Target, the ChsH2 C-terminal OB-fold domain-containing protein from Pseudoteredinibacter: MVGQSINGHGPWAEYQQRLNAGQFCIQQGGNGDYFFYPRVNVPAQGGTDWQWVEASGRASIYSLSRIPQRPERGGDYYVAIVELAEGPRLMSQLRLNLDAQPQIGDSVLAIIEQKEDADALLVFQHGEVA

Starting nanobody: EVQLVESGGGLVQPGGSLRLSCAASGRTIITGIMGWFRQAPGKGRELVASIYVFGGETYYPDSVEGRFTISRDNAKRMVYLQMNSLRAEDTAVYYCAALIILGGTIRPDYWGQGTQVTVSS

A model of the two together, with the target as the first chain:
Amino acid sequence: MVGQSINGHGPWAEYQQRLNAGQFCIQQGGNGDYFFYPRVNVPAQGGTDWQWVEASGRASIYSLSRIPQRPERGGDYYVAIVELAEGPRLMSQLRLNLDAQPQIGDSVLAIIEQKEDADALLVFQHGEVA
Amino acid sequence: EVQLVESGGGLVQPGGSLRLSCAASGRTIITGIMGWFRQAPGKGRELVASIYVFGGETYYPDSVEGRFTISRDNAKRMVYLQMNSLRAEDTAVYYCAALIILGGTIRPDYWGQGTQVTVSS
């Protein structure tokens, strides 16, 4: 049985479906390395020897940009490249606590936000679990 | 908003067990840190369990450690609290909450309506 058939949805669609179900999954190759963004072939080695695994959700800020936005649209926000504990880096928005001053190297935790009738969004909350 | 609905409360004898359930729904659903709080008569709300649902890390205060277990079914958007070896002092209204981190402190952002747990002979 080919559960990873490319005749269906591609890896990006599978990732989004899992995210919409409240699951943050990343790919792990047969060599044990993790990778993100979703793709058909294992980076560098090629081939389709990989599986979905649930990510820990733990990450750190690798780079950080403050994006200006008018107050009526929600005010300024941060976009970051975060480095997952598993290794891969990805770009995401940060959700800030009231007194947060985010800095490169700070810990962040994945959260999934889903509004009615929309695809889920992976974002990262500044802070850490005890 | 997020709506949280608790169920599974009731009357139980000391030493007994109950399993509370919390269903998350509404126009916005947030998946991340969830917790259970309780409020005994005349007292404030206190945290009794929390979970970060992706990594599975949990926290319990000493008063319930070893007796209560928090868990989550992400596919069903459910959070559970298994309560074993119940004592009279566990009598309270139990609330499910979605938690945020604020200044390094985990704080509730959304609450359910609560479910009564009564432990008596």
């Amino acid at each position: 049985m080919v559960g990873q058939s490319i005749n269906g949805h591609g890896p990006w669609a599978e990732y989004q479906q899992r995210l919409n179900a409240g699951q943050f999954c990343i790919q792990q190759g047969g060599n044990g390395d993790y990778f993100f963004y979703p793709r058909v072939n294992v980076p560098a080695q090629g081939g389709t020897d990989w599986q979905w695994v649930e990510a820990s959700g733990r990450a750190s800020i690798y780079s950080l940009s403050r994006i200006p936005q008018r107050p009526e649209r929600g005010g300024d926000y941060y976009v970051a490249i975060v480095e997952l504990a598993e290794g891969p880096r990805l770009m995401s928005q940060l959700r800030l606590n009231l007194d947060a001053q985010p800095q490169i190297g700070d810990s962040v935790l994945a959260i999934i936000e889903q509004k009615e009738d929309a695809d889920a969004l992976l974002v990262f909350q500044h802070g850490e679990v005890a | 908003e997020v709506q949280l609905v608790e169920s599974g409360g009731g009357l139980v004898q000391p030493g007994g067990s109950l399993r509370l359930s919390c269903a998350a729904s509404g126009r916005t659903i947030i998946t991340g840190i969830m917790g259970w709080f309780r409020q005994a008569p005349g007292k404030g709300r206190e945290l009794v369990a929390s979970i970060y649902v992706f990594g599975g890390e949990t926290y319990y205060p000493d008063s319930v450690e070893g007796r209560f277990t928090i868990s989550r079914d992400n596919a069903k958007r459910m959070v559970y609290l298994q309560m074993n070896s119940l004592r009279a002092e566990d009598t309270a209204v139990y609330y499910c909450a979605a938690l945020i981190i604020l200044g390094g402190t985990i704080r509730p952002d959304y609450w359910g309506q609560g479910t009564q747990v009564t432990v008596s002979s």

The site centres on the target strand from Leu109 to Lys115, with nearby patches around Phe24, Gly57, Asn97 and Val129. The binder's CDR1 runs along that strand, pairing backbone to backbone with Ile112, Gln114 and Glu116. CDR2 lies against Phe24, Gly57 and Ala110, while CDR3 reaches Asn97 and the stretch from Gln125 to Glu128. Numbering is sequential along each chain, not by an antibody scheme. All structures and changes in binding here are computed, not measured.

## Step 1: F54I

F54I raises predicted affinity and becomes the working design. In CDR2, Phe54 rested against the target's Phe24, Ala110 and Ile112. Ile54 keeps the last two and trades Phe24 for Ile111, so a compact, branched hydrophobe may fit the strand better. Binder Thr28, Ile30 and Asn74 also gain contacts, while Arg27 loses its packing against Glu116 and Gly55 its backbone bond to Ser56.

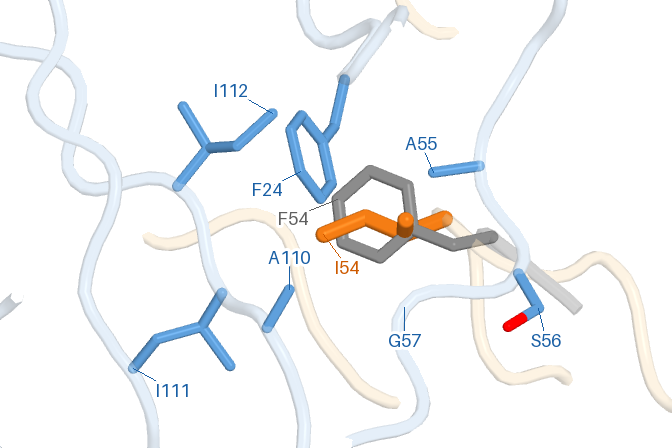
F54I near target Phe24, Ala110, Ile111 and Ile112, with the old side chain gray, the new one orange and target residues blue. Dashes in these pictures mark polar contacts in a single prediction; only those that persist from model to model count as bonds in the text.

## Step 2: Y52N/E57S/I101L

With Y52N/E57S/I101L, the modelled interface deteriorates sharply, and the binder cannot be placed reliably. In CDR2, Tyr52 touched the target's Gly57, Leu109 and Val129 and hydrogen-bonded to the Ala110 backbone, while Glu57 formed a salt bridge with Arg58. In CDR3, Ile101 met Asn97, Gly127 and Glu128. This step alone cannot show which replacement is responsible.

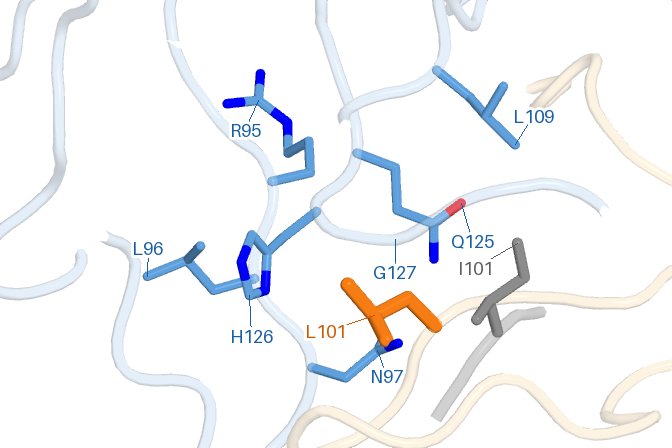
I101L laid onto the earlier pose, near target Asn97, Gln125 and Gly127.

## Step 3: I30P

I30P leaves predicted affinity about the same and is not kept. Ile30 in CDR1 leaned on the target's Ile111, whereas proline only grazes Ile111, Ile112 and Glu113. Binder Ile54 also loses its Ile111 contact. That packing appears to contribute little.

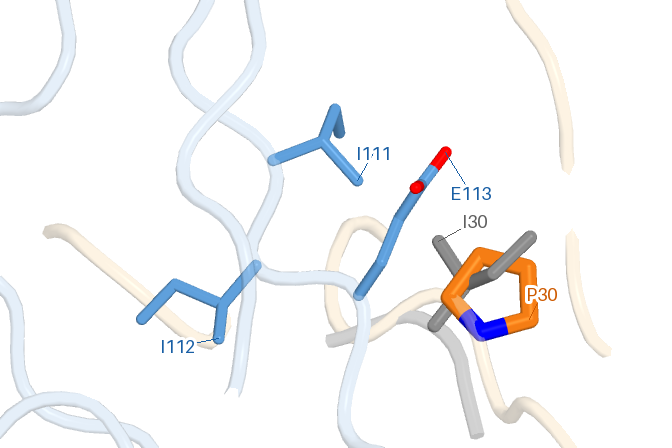
I30P beside target Ile111, Ile112 and Glu113.

## Step 4: I33F

Predicted affinity is far lower with I33F, and no dependable binding mode emerges. Ile33 in CDR1 made only light contact with the target's Val129. There may be no room for a ring, or isoleucine may support the binder's own loops; the contacts do not settle this.

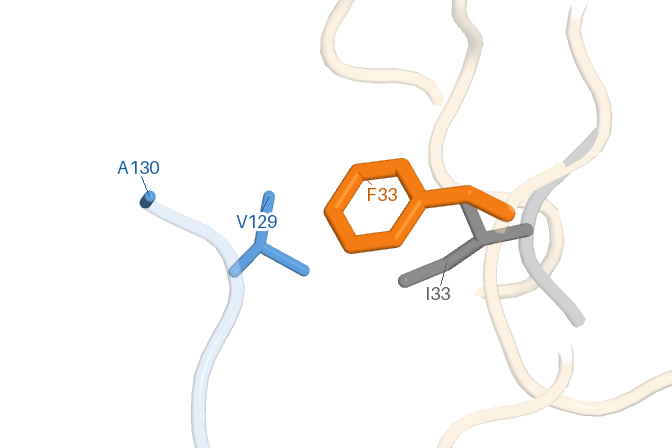
I33F laid onto the earlier pose, near target Val129 and Ala130.

## Step 5: I54E

I54E makes the modelled interface much worse, leaving the binder's position uncertain. Ile54 sat against the target's Ala110, Ile111 and Ile112. A carboxylate on this nonpolar patch would probably shed water without finding a compensating partner.

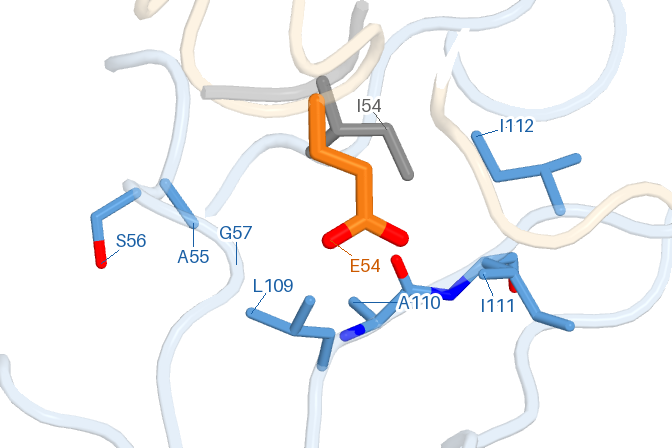
I54E laid onto the earlier pose, near target Ala110, Ile111 and Ile112.

## Step 6: I54R

I54R also gives far lower predicted affinity, with no trustworthy complex. Arginine brings a long, positively charged side chain to the same patch. Since both charges fare badly, the likely requirement at binder position 54 is hydrophobic character.

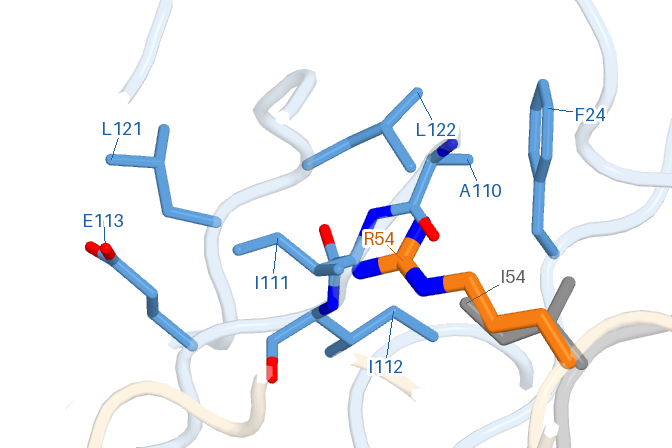
I54R laid onto the earlier pose, near target Phe24, Ala110 and Ile112.

## Step 7: I33R/I100E/L102Y

The modelled interface deteriorates severely under I33R/I100E/L102Y, and the docking becomes unreliable. Binder Ile33 and Ile100 only brushed the target's Val129 and Gln125, respectively, and Leu102 rested on Asn97. Two new charges and a larger ring could disturb either these contacts or the loops themselves. Their effects cannot be separated.

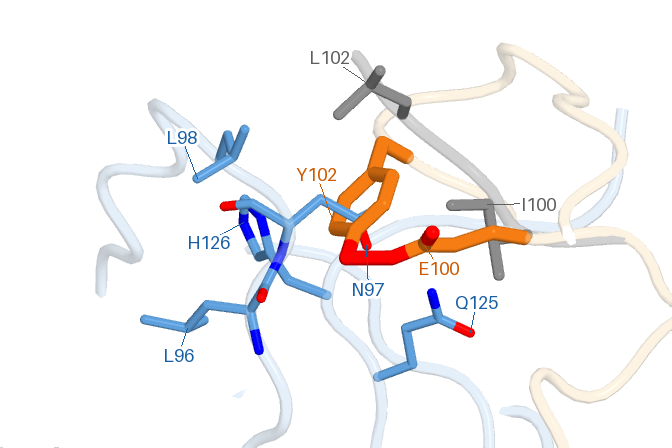
L102Y and I100E laid onto the earlier pose, near target Asn97 and Gln125.

## Step 8: E57S

On its own, E57S makes predicted affinity far higher, and the working design takes it on. Glu57's salt bridge with the target's Arg58 gives way to faint serine contacts with Arg58, Val129 and Ala130. Elsewhere, binder Ile54 gains packing against Phe24, and framework Arg77 gains a hydrogen bond to Gln114.

An exposed salt bridge can be worth little, and the shorter side chain may let the binder settle more closely. The result also suggests that step 2 suffered from Y52N, I101L or the combination.

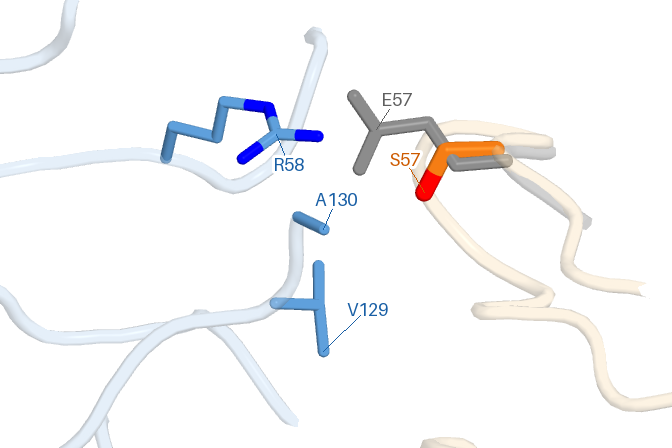
E57S beside target Arg58, Val129 and Ala130.

## Step 9: I30W

I30W lowers predicted affinity and is dropped. Tryptophan touches the same target residues as Ile30 did, Ile111 and Glu113, while framework Ala75 loses its backbone hydrogen bond to the target's Ala21. The added bulk finds no new partner and may nudge the binder out of position.

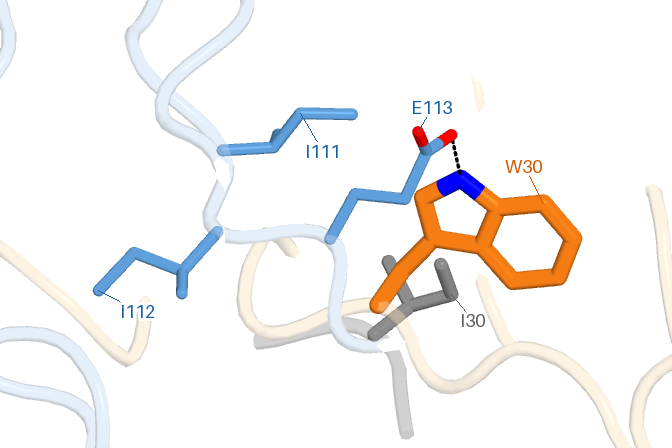
I30W beside target Ile111, Ile112 and Glu113.

## Step 10: I54Y/G55L/I100K

After I54Y/G55L/I100K, predicted affinity is much lower and the binder has no convincing placement. Ile54 nestled among the target's Phe24, Ala110, Ile111 and Ile112. Gly55 lay lightly against Ala55 and Ser56, and Ile100 skimmed Asn97. Crowding at the CDR2 tip is plausible, but the new lysine could also be responsible.

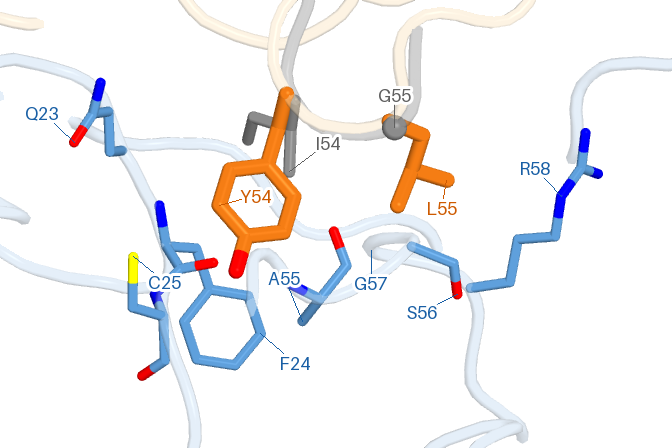
I54Y and G55L laid onto the earlier pose, near target Phe24, Ala55 and Ser56.

## Step 11: Y52T

Y52T causes a large deterioration of the modelled interface. Tyr52 hydrogen-bonded to the target backbone at Gly57 and Ala110, and lay against Gly57, Leu109 and Val129. Threonine keeps a hydroxyl but seems too short, making no lasting target contact. Binder Arg77 loses its bond to Gln114, and a new contact between binder Ile106 and Val129 does not compensate. The same loss of reach could explain step 2, where asparagine occupied this position.

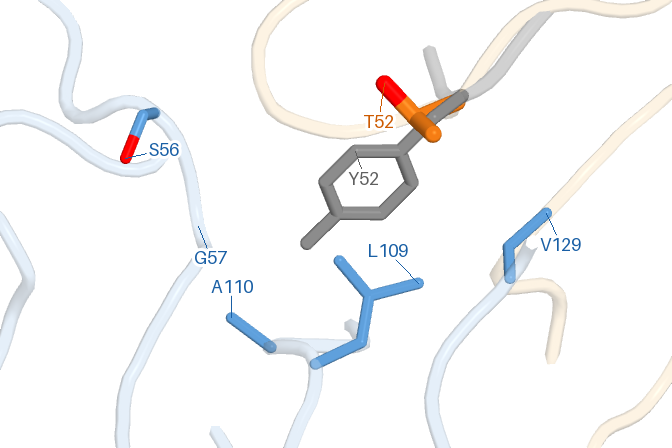
Y52T near target Gly57, Leu109, Ala110 and Val129.

## Step 12: T31Y/I54F/G55A

T31Y/I54F/G55A sends predicted affinity far lower, leaving the arrangement of the complex in doubt. Binder Thr31 paired its backbone with the target's Ile112, Ile54 filled the hydrophobic patch, and Gly55 just reached Ala55 and Ser56. The starting design accommodated Phe54, so suspicion falls more on the bulky Tyr31 or the loss of glycine's flexibility, though neither is tested alone.

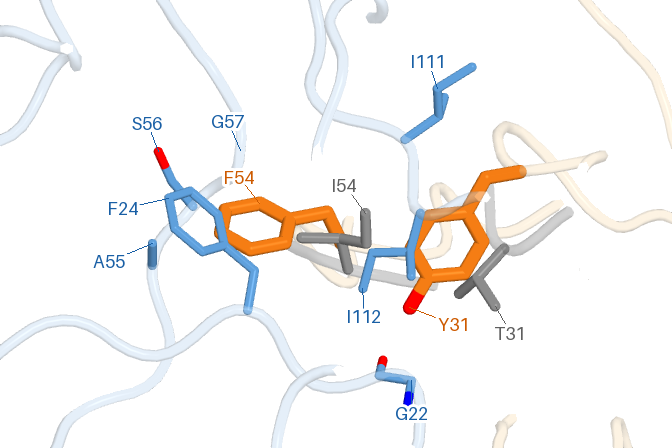
I54F and T31Y laid onto the earlier pose, near target Phe24, Ile111 and Ile112.

## Step 13: L102D

The modelled interface improves with L102D, which joins the working design. Leu102 in CDR3 merely rested against the target's Asn97, whereas aspartate hydrogen-bonds to it. A short acceptor plausibly suits this polar neighbour better than a hydrocarbon does.

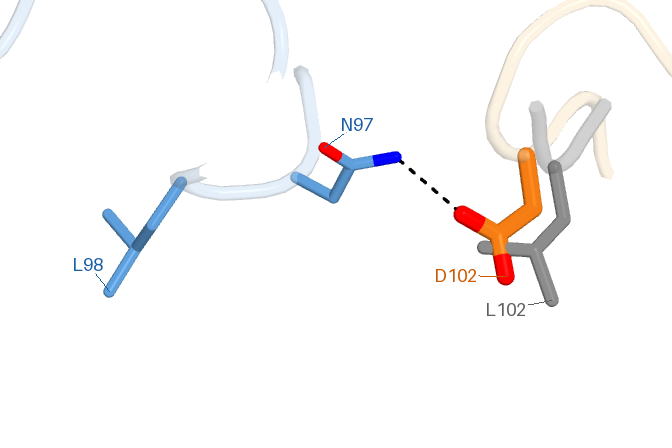
L102D beside target Asn97 and Leu98.

## Step 14: V53T/I101P/I106L

Predicted affinity is higher with V53T/I101P/I106L, and all three are carried forward. Binder position 53 has no persistent target contact before or after. Pro101 keeps isoleucine's packing against Gln125, Gly127 and Glu128, but the backbone hydrogen bond moves from Gln125 to Asn97. Leu106 grazes Val129, where isoleucine grazed both Glu128 and Val129.

Binder Arg107 gains a hydrogen bond to Asn97 as Asp102 loses its own. Proline may stiffen CDR3 in a useful shape, but no single replacement can be credited.

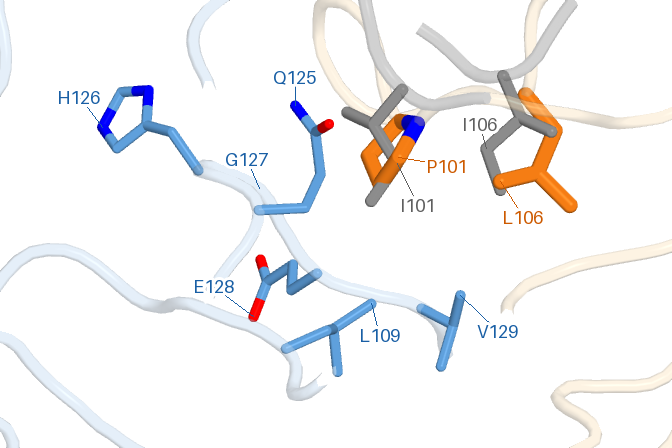
I101P and I106L near target Gln125, Gly127, Glu128 and Val129.

## Step 15: I29Y/G32R/R107W

I29Y/G32R/R107W leaves the modelled interface far poorer, with no credible binding geometry. Binder Ile29 paired its backbone with the target's Gln114, Gly32 barely reached Ile111, and Arg107 bonded to Asn97. Larger side chains might disrupt the CDR1 pairing, and tryptophan might forfeit the Asn97 bond, but the cause is unresolved.

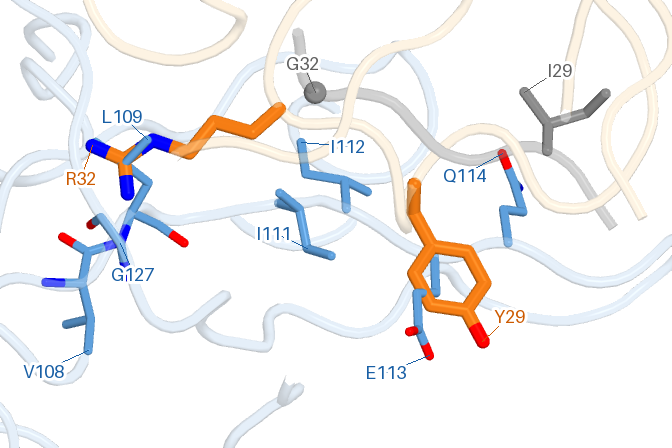
G32R and I29Y laid onto the earlier pose, near target Ile111, Ile112 and Gln114.

## The resulting design

The best design is the one from step 14, carrying V53T/F54I/E57S/I101P/L102D/I106L. Its predicted affinity is far higher than that of the start, and its interface is modelled with confidence.

Final sequence: EVQLVESGGGLVQPGGSLRLSCAASGRTIITGIMGWFRQAPGKGRELVASIYTIGGSTYYPDSVEGRFTISRDNAKRMVYLQMNSLRAEDTAVYYCAALIPDGGTLRPDYWGQGTQVTVSS

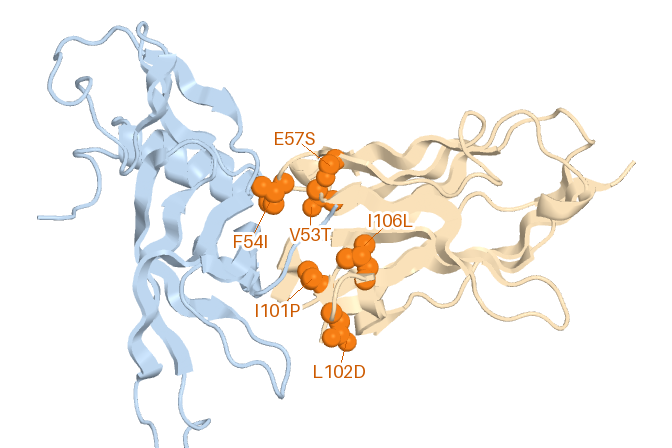
The final complex, with the target pale blue, the binder pale orange and side chains that differ from the start as orange spheres.

## What this target wants

The predictions favor a binder whose CDR1 pairs with the target strand, through the backbones of Arg27, Ile29 and Thr31 against Glu116, Gln114 and Ile112. Framework Asn74, Ala75 and Arg77 add hydrogen bonds to the target's Asn20 to Gly22 segment, and Arg77 also reaches Gln114.

In CDR2, they favor tyrosine at 52, long enough to reach the Gly57 and Ala110 backbones while covering Leu109 and Val129. Position 54 does best with a compact hydrophobe against Phe24, Ala110 and Ile112. At 57, small, neutral serine is preferred to glutamate, and in the final model it hydrogen-bonds to Arg58.

In CDR3, the favored arrangement places Pro101 against Gln125, Gly127 and Glu128 and offers polar partners to Asn97. Aspartate is preferred to leucine at 102, although the final bonds to Asn97 come from Arg107 and the Pro101 backbone.

The predictions argue against either charge at binder position 54, a short side chain at 52, and bulky aromatics at 30 or 33. Enlarging Gly32 or Gly55 is also suspect, but was tried only alongside other replacements.